# Binder substitutions against a nucleotidyltransferase domain-containing protein

The target is a nucleotidyltransferase domain-containing protein from Candidatus Bathyarchaeota archaeon.

Target sequence: MLSEIYIEREVKRYLKSLPVRIDFAILFGSTVYGERLRDSDIDLIVVSDDFEGMPFEKRMLILQKYWRHNVPLEAFGFTCREFEVLKYKSIVIQEAMEKGKRILVKKPKQV

Starting minibinder: GRPTDAEAIELYDRMLGPIRAGYATASPGRSPDEKLGIWSGLHRRYMRELEDEVRARIPDEREAVDTVARARQAVLDRQ

Predicted starting complex, target first:
């Protein structure tokens, strides 16, 4: 099965291939929390301000469309502002922040 | 019988529609955790059912996984 290091590398490559600029991502769920031997879905949070104005389900479908690996991906897309709210309102996001693996990609000039 | 790559691609494409429609119906007015749960539940229901159908038709687990992956990539390449 794919190692965690290989998964992280391929996720970073995938994030760079997306048609949105990535502020950051978090790899979470069973792949990270010690259940990787199941061959289960890779769970990913993707934060990008390019999702602004885009319905939640459209973001998820875009994220799914660009995944090119055998292991299934389940990805959730948020803007930075939405993520800041979720830090206080979502147990799933709080757990991902505590136990997940933050993945940084090169991004354009800040704001 | 065993599905061709073309059949797997069609099955994958058809699962995206019900996921999108189900989310649009169930998600309005929901909290952030509820919205995540709705998407995850829809994804699990339809995508895992699709993957299970492919695996049932292709007994070799590695081949079945590769078939689903090729179908997903072919759909992405069309976009």
């Amino acid at each position: 099965m794919l190692s965690e290091i290989y998964i992280e590398r391929e996720v970073k490559r995938y994030l760079k291939s997306l048609p949105v600029r990535i502020d950051f991502a978090i790899l979470f769920g069973s792949t990270v929390y010690g259940e990787r031997l199941r061959d289960s879905d890779i769970d990913l949070i993707v934060v990008s301000d390019d999702f602004e104005g885009m319905p939640f389900e459209k973001r998820m479908l875009i994220l799914q469309k660009y995944w090119r690996h055998n292991v299934p991906l389940e990805a959730f897309g948020f803007t930075c502002r939405e993520f800041e709210v979720l830090k206080y309102k979502s147990i799933v996001i709080q757990e991902a922040m505590e136990k997940g693996k933050r993945i940084l990609v090169k991004k354009p000039k800040q704001v | 019988g065993r599905p061709t790559d073309a059949e797997a691609i069609e099955l994958y494409d058809r699962m995206l529609g019900p996921i999108r429609a189900g989310y649009a119906t169930a998600s309005p007015g929901r909290s952030p955790d509820e919205k995540l749960g709705i998407w995850s539940g829809l994804h699990r229901r339809y995508m895992r059912e699709l993957e299970d159908e492919v695996r049932a038709r292709i007994p070799d687990e590695r081949e079945a996984v590769d078939t689903v992956a090729r179908a997903r990539q072919a759909v992405l390449d069309r976009q």

All structures here are predicted, and every binding outcome is computed from them rather than measured.

## 1. E61->H

What does E61->H do in the binder's third helix, where the glutamate has no lasting contact with the target? The candidate ranks about level with the starting design, which remains the incumbent. Histidine finds no steady partner either, so the exchange probably matters little to the interface.

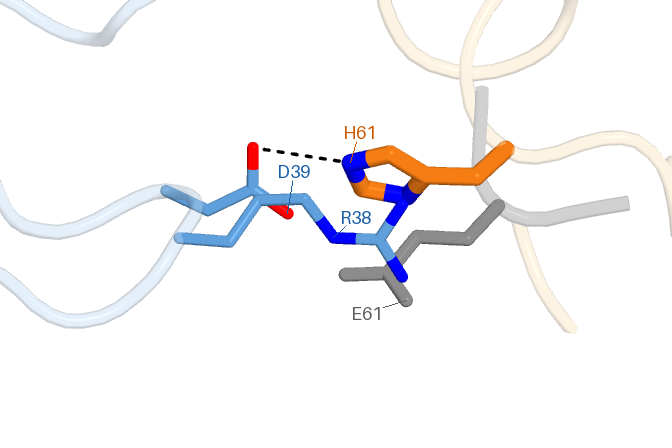
E61->H near target R38 and D39, with the old side chain gray, the new one orange and target residues blue. In every panel, a dashed line is a polar contact in that particular model; only those that persist from model to model count as bonds in the text.

## 2. K35->Y and L76->I

Binder K35, in the second helix, has no steady partner, while L76, in the third, rests against target K65. How do K35->Y and L76->I fare together? The pair ranks lower and is dropped. The prediction cannot place the binder reliably, so there are no new contacts to read. Isoleucine branches close to the backbone and may suit this helix less well, but the tyrosine could also be responsible.

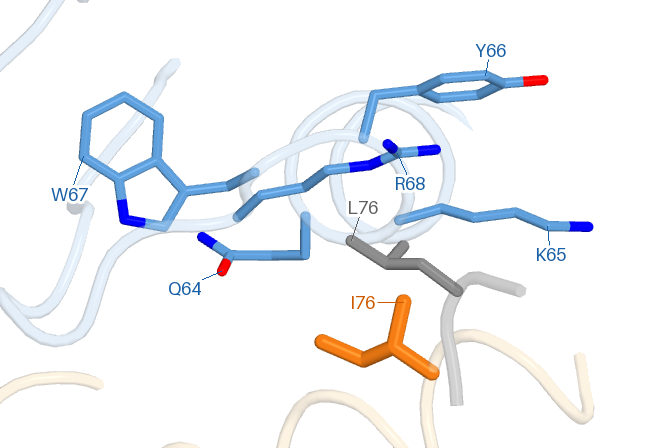
L76->I beside the target stretch from Q64 to R68.

## 3. W39->Y and E51->V

In the second helix, binder W39 lies against target F56, E57, M60 and F76, and binder E51 grazes target P72. What follows from W39->Y with E51->V? The combination is predicted to weaken binding, and the incumbent stays. No dependable pose emerges. Tyrosine may cover this largely nonpolar patch less fully than tryptophan, though its effect cannot be separated from the valine's.

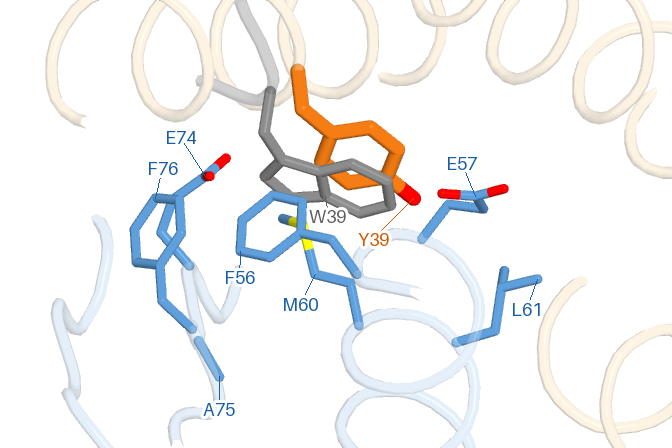
W39->Y among target F56, E57, M60 and F76.

## 4. D33->P and L76->K

Binder D33, early in the second helix, hydrogen-bonds to target S90 and the backbone of I91. What if D33->P is paired with L76->K, at the leucine touching target K65? The candidate comes out behind in the prediction and is set aside. Its placement is uncertain. Proline cannot supply aspartate's side-chain hydrogen bonds, and lysine would bring like charges together, so either could contribute.

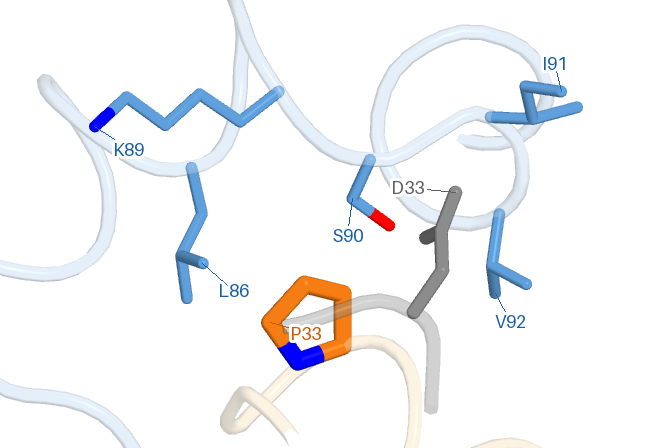
D33->P near target K89, S90 and I91.

## 5. D33->V and S40->W

Suppose D33->V replaces that same partner of target S90 and I91, while S40->W replaces a second-helix serine hydrogen-bonded to target E74. Which way does the ranking move? The predicted effect is negative, and the starting design holds. The binding geometry is unresolved, but both substitutions remove small polar partners, and tryptophan may also crowd the interface.

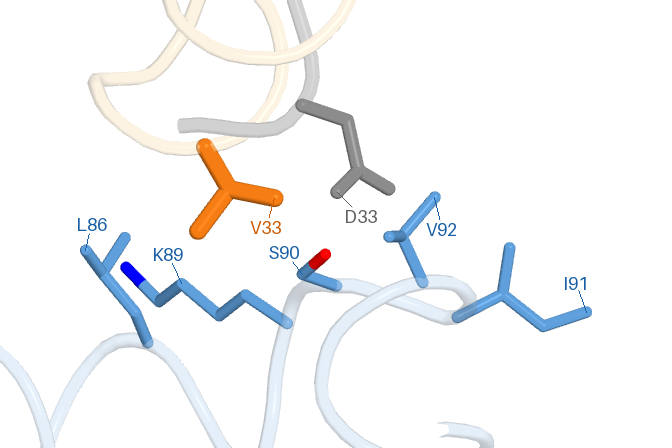
D33->V beside target S90, I91 and V92.

## 6. E61->L and V65->R

On the third helix, binder E61 has no steady contact and V65 touches target N70. What happens with E61->L and V65->R? Together they are predicted to stabilize the complex greatly, and this candidate becomes the incumbent.

Binder L61 now meets target D39. Binder R65 lies along target D39, N70 and P72 and hydrogen-bonds to the D39 backbone. Elsewhere, binder H43 replaces S40 as the hydrogen-bond partner of target E74, and binder R44 forms a salt bridge with target D43, while binder L16 leaves target L61. Removing a negative charge and adding a long, positive side chain plausibly suits this acidic region, although the candidate does not separate the two contributions.

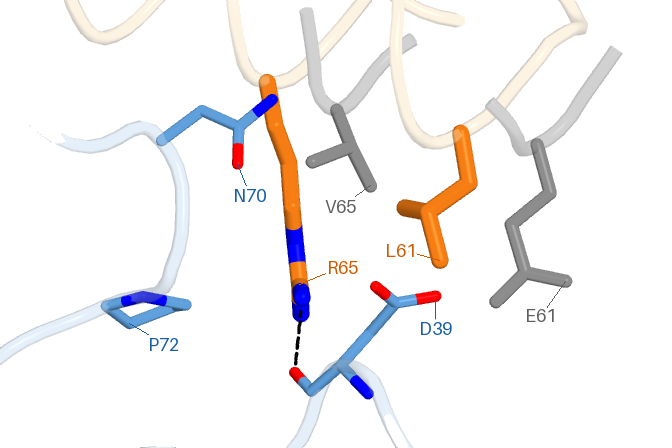
V65->R and E61->L with target D39, N70 and P72.

## 7. H43->L and L76->E

Binder H43, in the second helix, now hydrogen-bonds to target E74, and binder L76 sits against target Q64 and K65. Where do H43->L and L76->E leave the design? It ranks far lower, and neither substitution is kept. The model offers no trustworthy pose. Leucine cannot make histidine's hydrogen bond, and glutamate may be a poor replacement for a nonpolar contact, even next to a lysine.

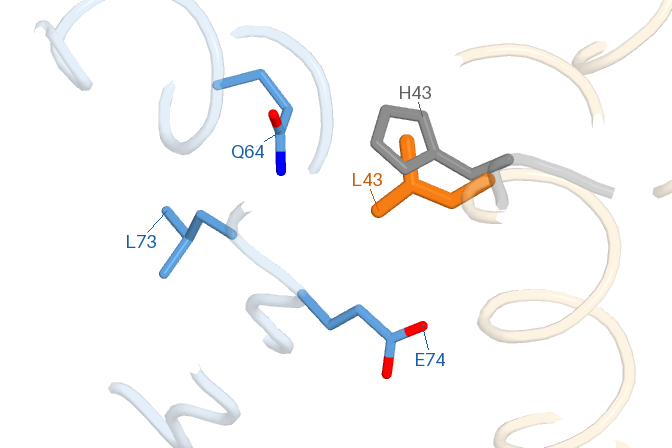
H43->L near target Q64, L73 and E74.

## 8. R72->E

Binder R72, on the third helix, touches target Q64 and W67 and hydrogen-bonds to the backbone of Q64, W67 and H69. What does reversing its charge with R72->E do? It is predicted to weaken binding sharply, so arginine stays. The variant has no reliable placement, but chemistry suggests a reason: arginine donates hydrogen bonds to backbone carbonyl oxygens, which a charged glutamate side chain cannot do.

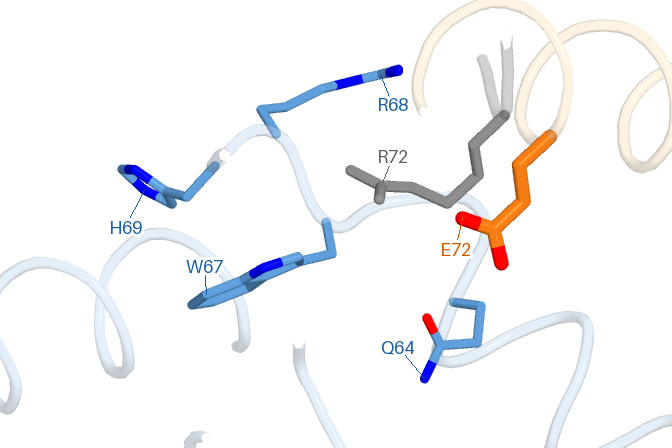
R72->E with target Q64, W67, R68 and H69.

## 9. R65->G

How does the complex respond to R65->G, which removes the binder side chain spanning target D39, N70 and P72? The candidate comes out far behind in the prediction, and R65 is retained. Glycine only brushes target N70, and binder R44 loses its salt bridges to target D41 and D43. A few contacts appear elsewhere, apparently without compensating. Arginine's reach probably matters, and glycine may also loosen the helix.

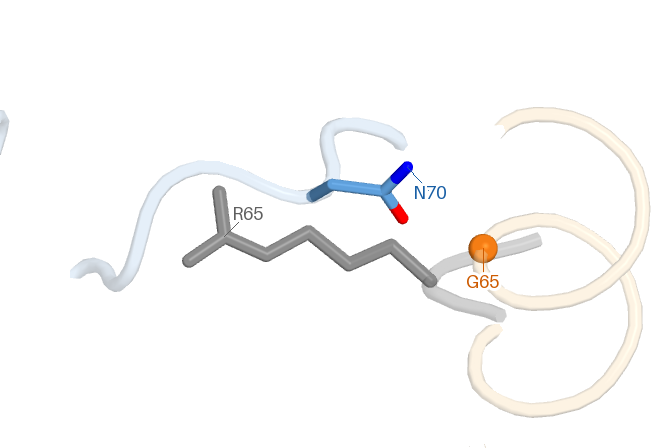
R65->G near target N70, with the old binder laid onto the new pose.

## 10. R72->Y and Q79->E

R72->Y puts an aromatic ring where the binder hydrogen-bonds to the backbone of target Q64, W67 and H69. Q79->E alters the binder's terminal residue, which lightly touches target K65. What is their joint effect? They are predicted to destabilize the complex severely and are discarded. The pose is uncertain. Loss of arginine's backbone bonds would explain both this result and R72->E, though a cost from Q79->E cannot be excluded.

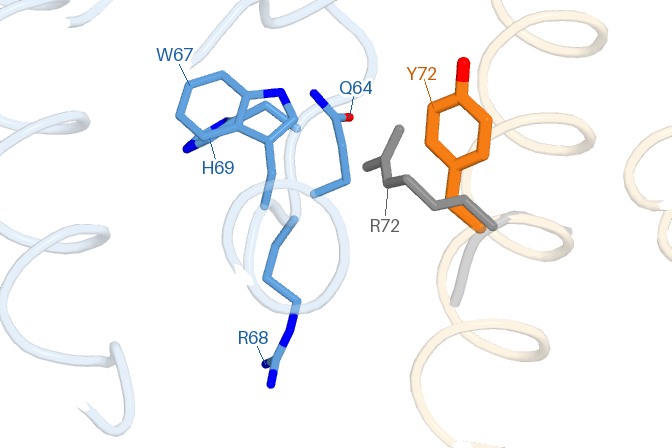
R72->Y near target Q64, W67 and H69, with the variant laid onto the earlier design's pose.

## 11. H43->R

Binder H43 touches and hydrogen-bonds to target E74. What comes of offering that acid an arginine through H43->R? The ranking is essentially unchanged, and the incumbent keeps its place. Binder R43 makes salt bridges with target D41 and E74 and a hydrogen bond to the L73 backbone. Binder R44 also pairs with target E74, while binder L61 loses target D39. The cost of stripping water from these charges may offset the new bonds.

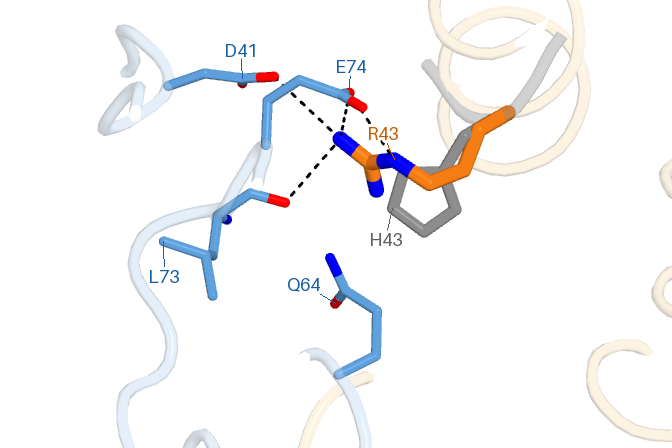
H43->R with target D41, Q64, L73 and E74.

## 12. P32->A and R65->Q

Binder P32, near the start of the second helix, rests on target L86, and binder R65 contacts target D39, N70 and P72. How do P32->A and R65->Q compare? The predicted effect is strongly negative, so both are dropped. Alanine scarcely reaches target L86, glutamine keeps only target N70, and binder L61 also parts from target D39. This fits the value of arginine suggested by R65->G, but the alanine may share the blame.

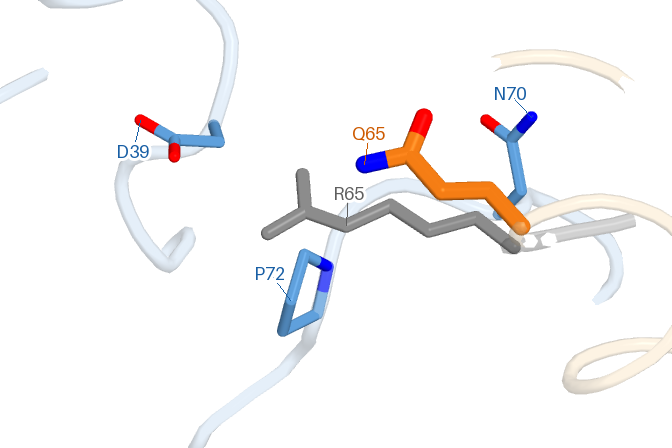
R65->Q beside target D39, N70 and P72.

## 13. Y23->I and W39->M

Binder Y23, in the first helix, touches target F56, and binder W39 covers target F56, E57 and M60. What if both rings give way through Y23->I and W39->M? The candidate ranks far lower and is not carried forward. Yet isoleucine reaches target F56, E57 and M60, and methionine meets target F56 and F76, while binder R72 stops resting against target W67. The contacts alone hardly explain so large a fall; broad rings may simply fit this surface more closely.

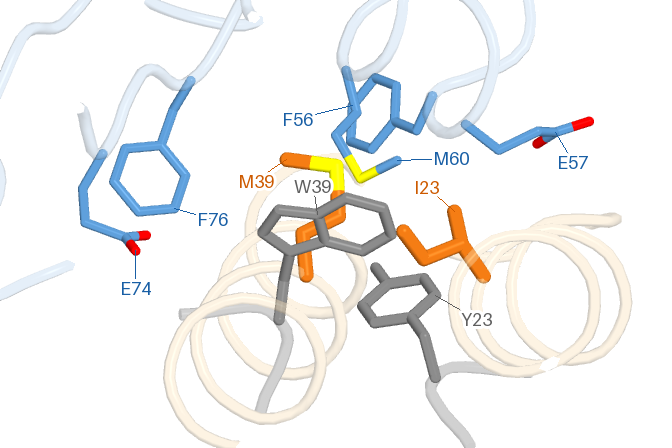
W39->M and Y23->I among target F56, E57, M60 and F76.

## 14. P32->L and K35->Q

With binder P32 touching target L86 and binder K35 lacking a steady partner, what do P32->L and K35->Q bring? The pair is predicted to strengthen binding, giving a new incumbent.

Leucine extends across target F56, F78, E82 and L86, and glutamine settles against target F56. Binder R20 gains a salt bridge to target E57, although binder R65 and R72 give up some contact with target D39 and Q64, respectively. Fuller coverage of a mostly hydrophobic patch is the likely benefit, with the credit belonging to the pair.

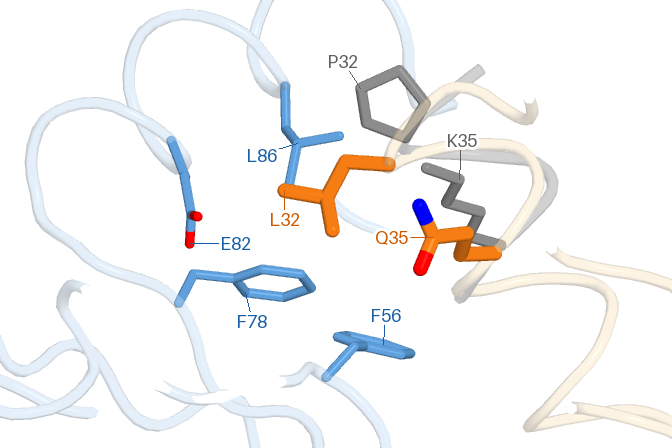
P32->L and K35->Q with target F56, F78, E82 and L86, the old binder laid onto the new pose.

## 15. H43->R

In this incumbent, binder H43 still touches and hydrogen-bonds to target E74. How does H43->R behave here? It comes out far behind in the prediction, and histidine stays. Arginine again bridges to target D41 and E74 and bonds to the L73 backbone, while binder R44 loses its contact with target E74. These changes do not readily account for the drop. A substitution that is neutral in one background can be costly in a closely related one.

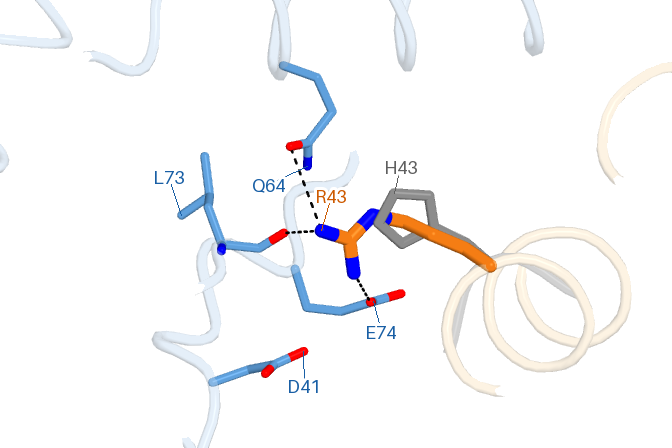
H43->R near target D41, L73 and E74.

## 16. W39->L and Q73->E

Binder W39 now lies against target E57, M60 and L61, and binder Q73, in the third helix, hydrogen-bonds to target R68. What results from W39->L with Q73->E? The pair is predicted to destabilize the complex markedly, and the incumbent stands. Without a reliable pose, any salt bridge to target R68 is speculation. Each candidate with a smaller residue at binder position 39 has fallen behind, suggesting that tryptophan's breadth matters, but each also carries another substitution.

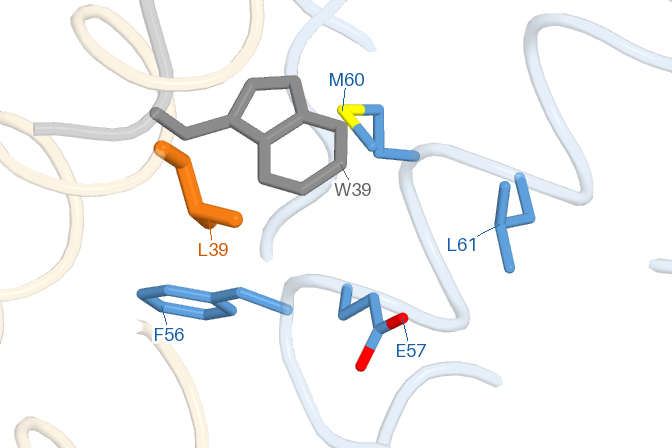
W39->L with target F56, E57, M60 and L61.

## 17. L76->A

Binder L76 leans on target Q64 and K65. What does L76->A, a smaller residue well suited to helices, do alone? It ranks far lower, so leucine remains. Alanine keeps target K65 but loses Q64, and the contacts around target E74 shift. Leucine probably supplies the bulk needed to cover the hydrocarbon portions of the target's glutamine and lysine.

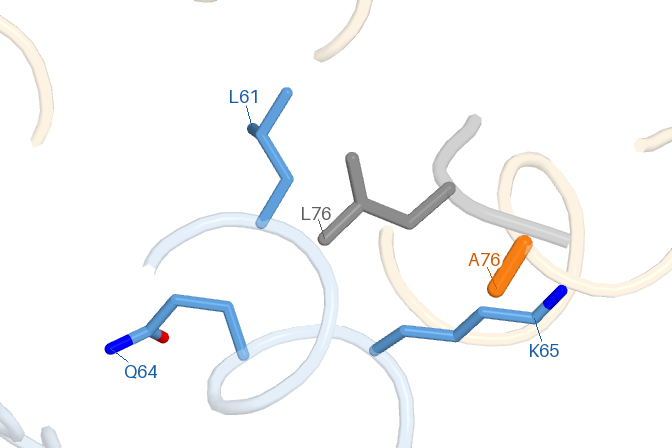
L76->A near target L61, Q64 and K65.

## 18. Y23->F

Binder Y23 now touches target F56 and E57. What happens when Y23->F removes its hydroxyl group? The candidate comes out ahead in the prediction and becomes the incumbent. Phenylalanine touches the same residues, so the contacts do not explain the gain. Perhaps the ring does the useful work and the hydroxyl is costly to bury.

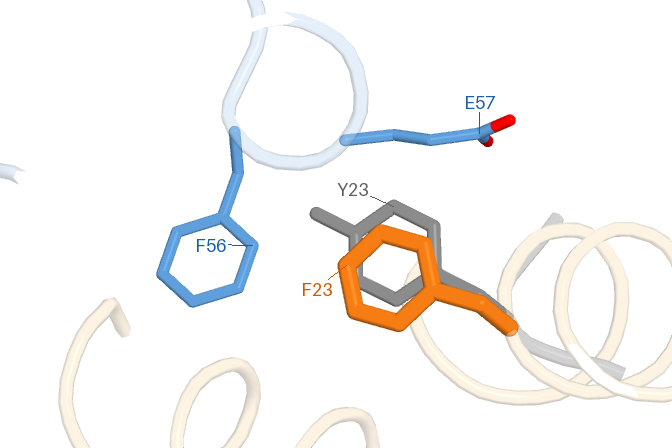
Y23->F beside target F56 and E57.

## What the target wants from a binder

The best design overall is candidate 18, which carries Y23->F, P32->L, K35->Q, E61->L and V65->R. It ranks far higher than the start and has a confidently predicted interface.

Its sequence: GRPTDAEAIELYDRMLGPIRAGFATASPGRSLDEQLGIWSGLHRRYMRELEDEVRARIPDLREARDTVARARQAVLDRQ

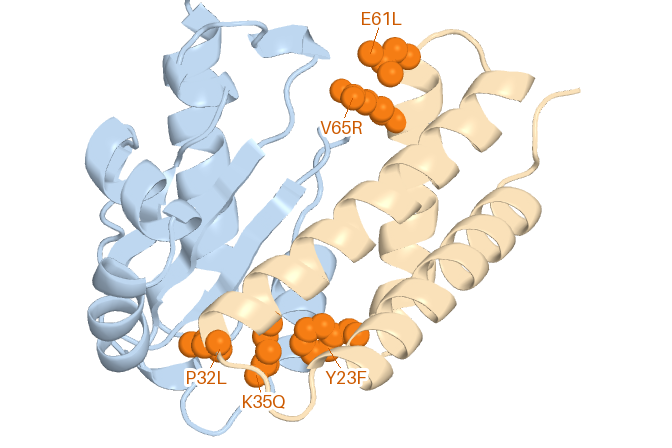
The whole final complex, with the target pale blue, the binder pale orange and side chains that differ from the start as orange spheres.

Over target F56, M60, F76, F78 and L86, the predictions favor broad nonpolar coverage from binder F23, L32, L36 and W39, with Q35 alongside. Polar partners border this patch: binder R20 pairs with target E57, and binder D33 with target S90. The evidence for L32, D33, Q35 and W39 comes from paired substitutions, and that for R20 and L36 from modelled contacts alone.

Near the target's acidic D39, D41, D43 and E74, the favored arrangement has histidine at binder position 43, arginine at 44, and leucine at 61 together with arginine at 65, which rests on target N70 and P72. Farther along the third helix, the predictions favor arginine at 72 to bond with the backbone of target W67 and H69, and leucine at 76 against target Q64 and K65.

The single substitutions argue most directly against stripping the side chain from binder position 65, reversing the charge at 72 or shrinking 76. They also caution against judging a design by added salt bridges, since arginine at 43 forms them in both backgrounds and ranks higher in neither.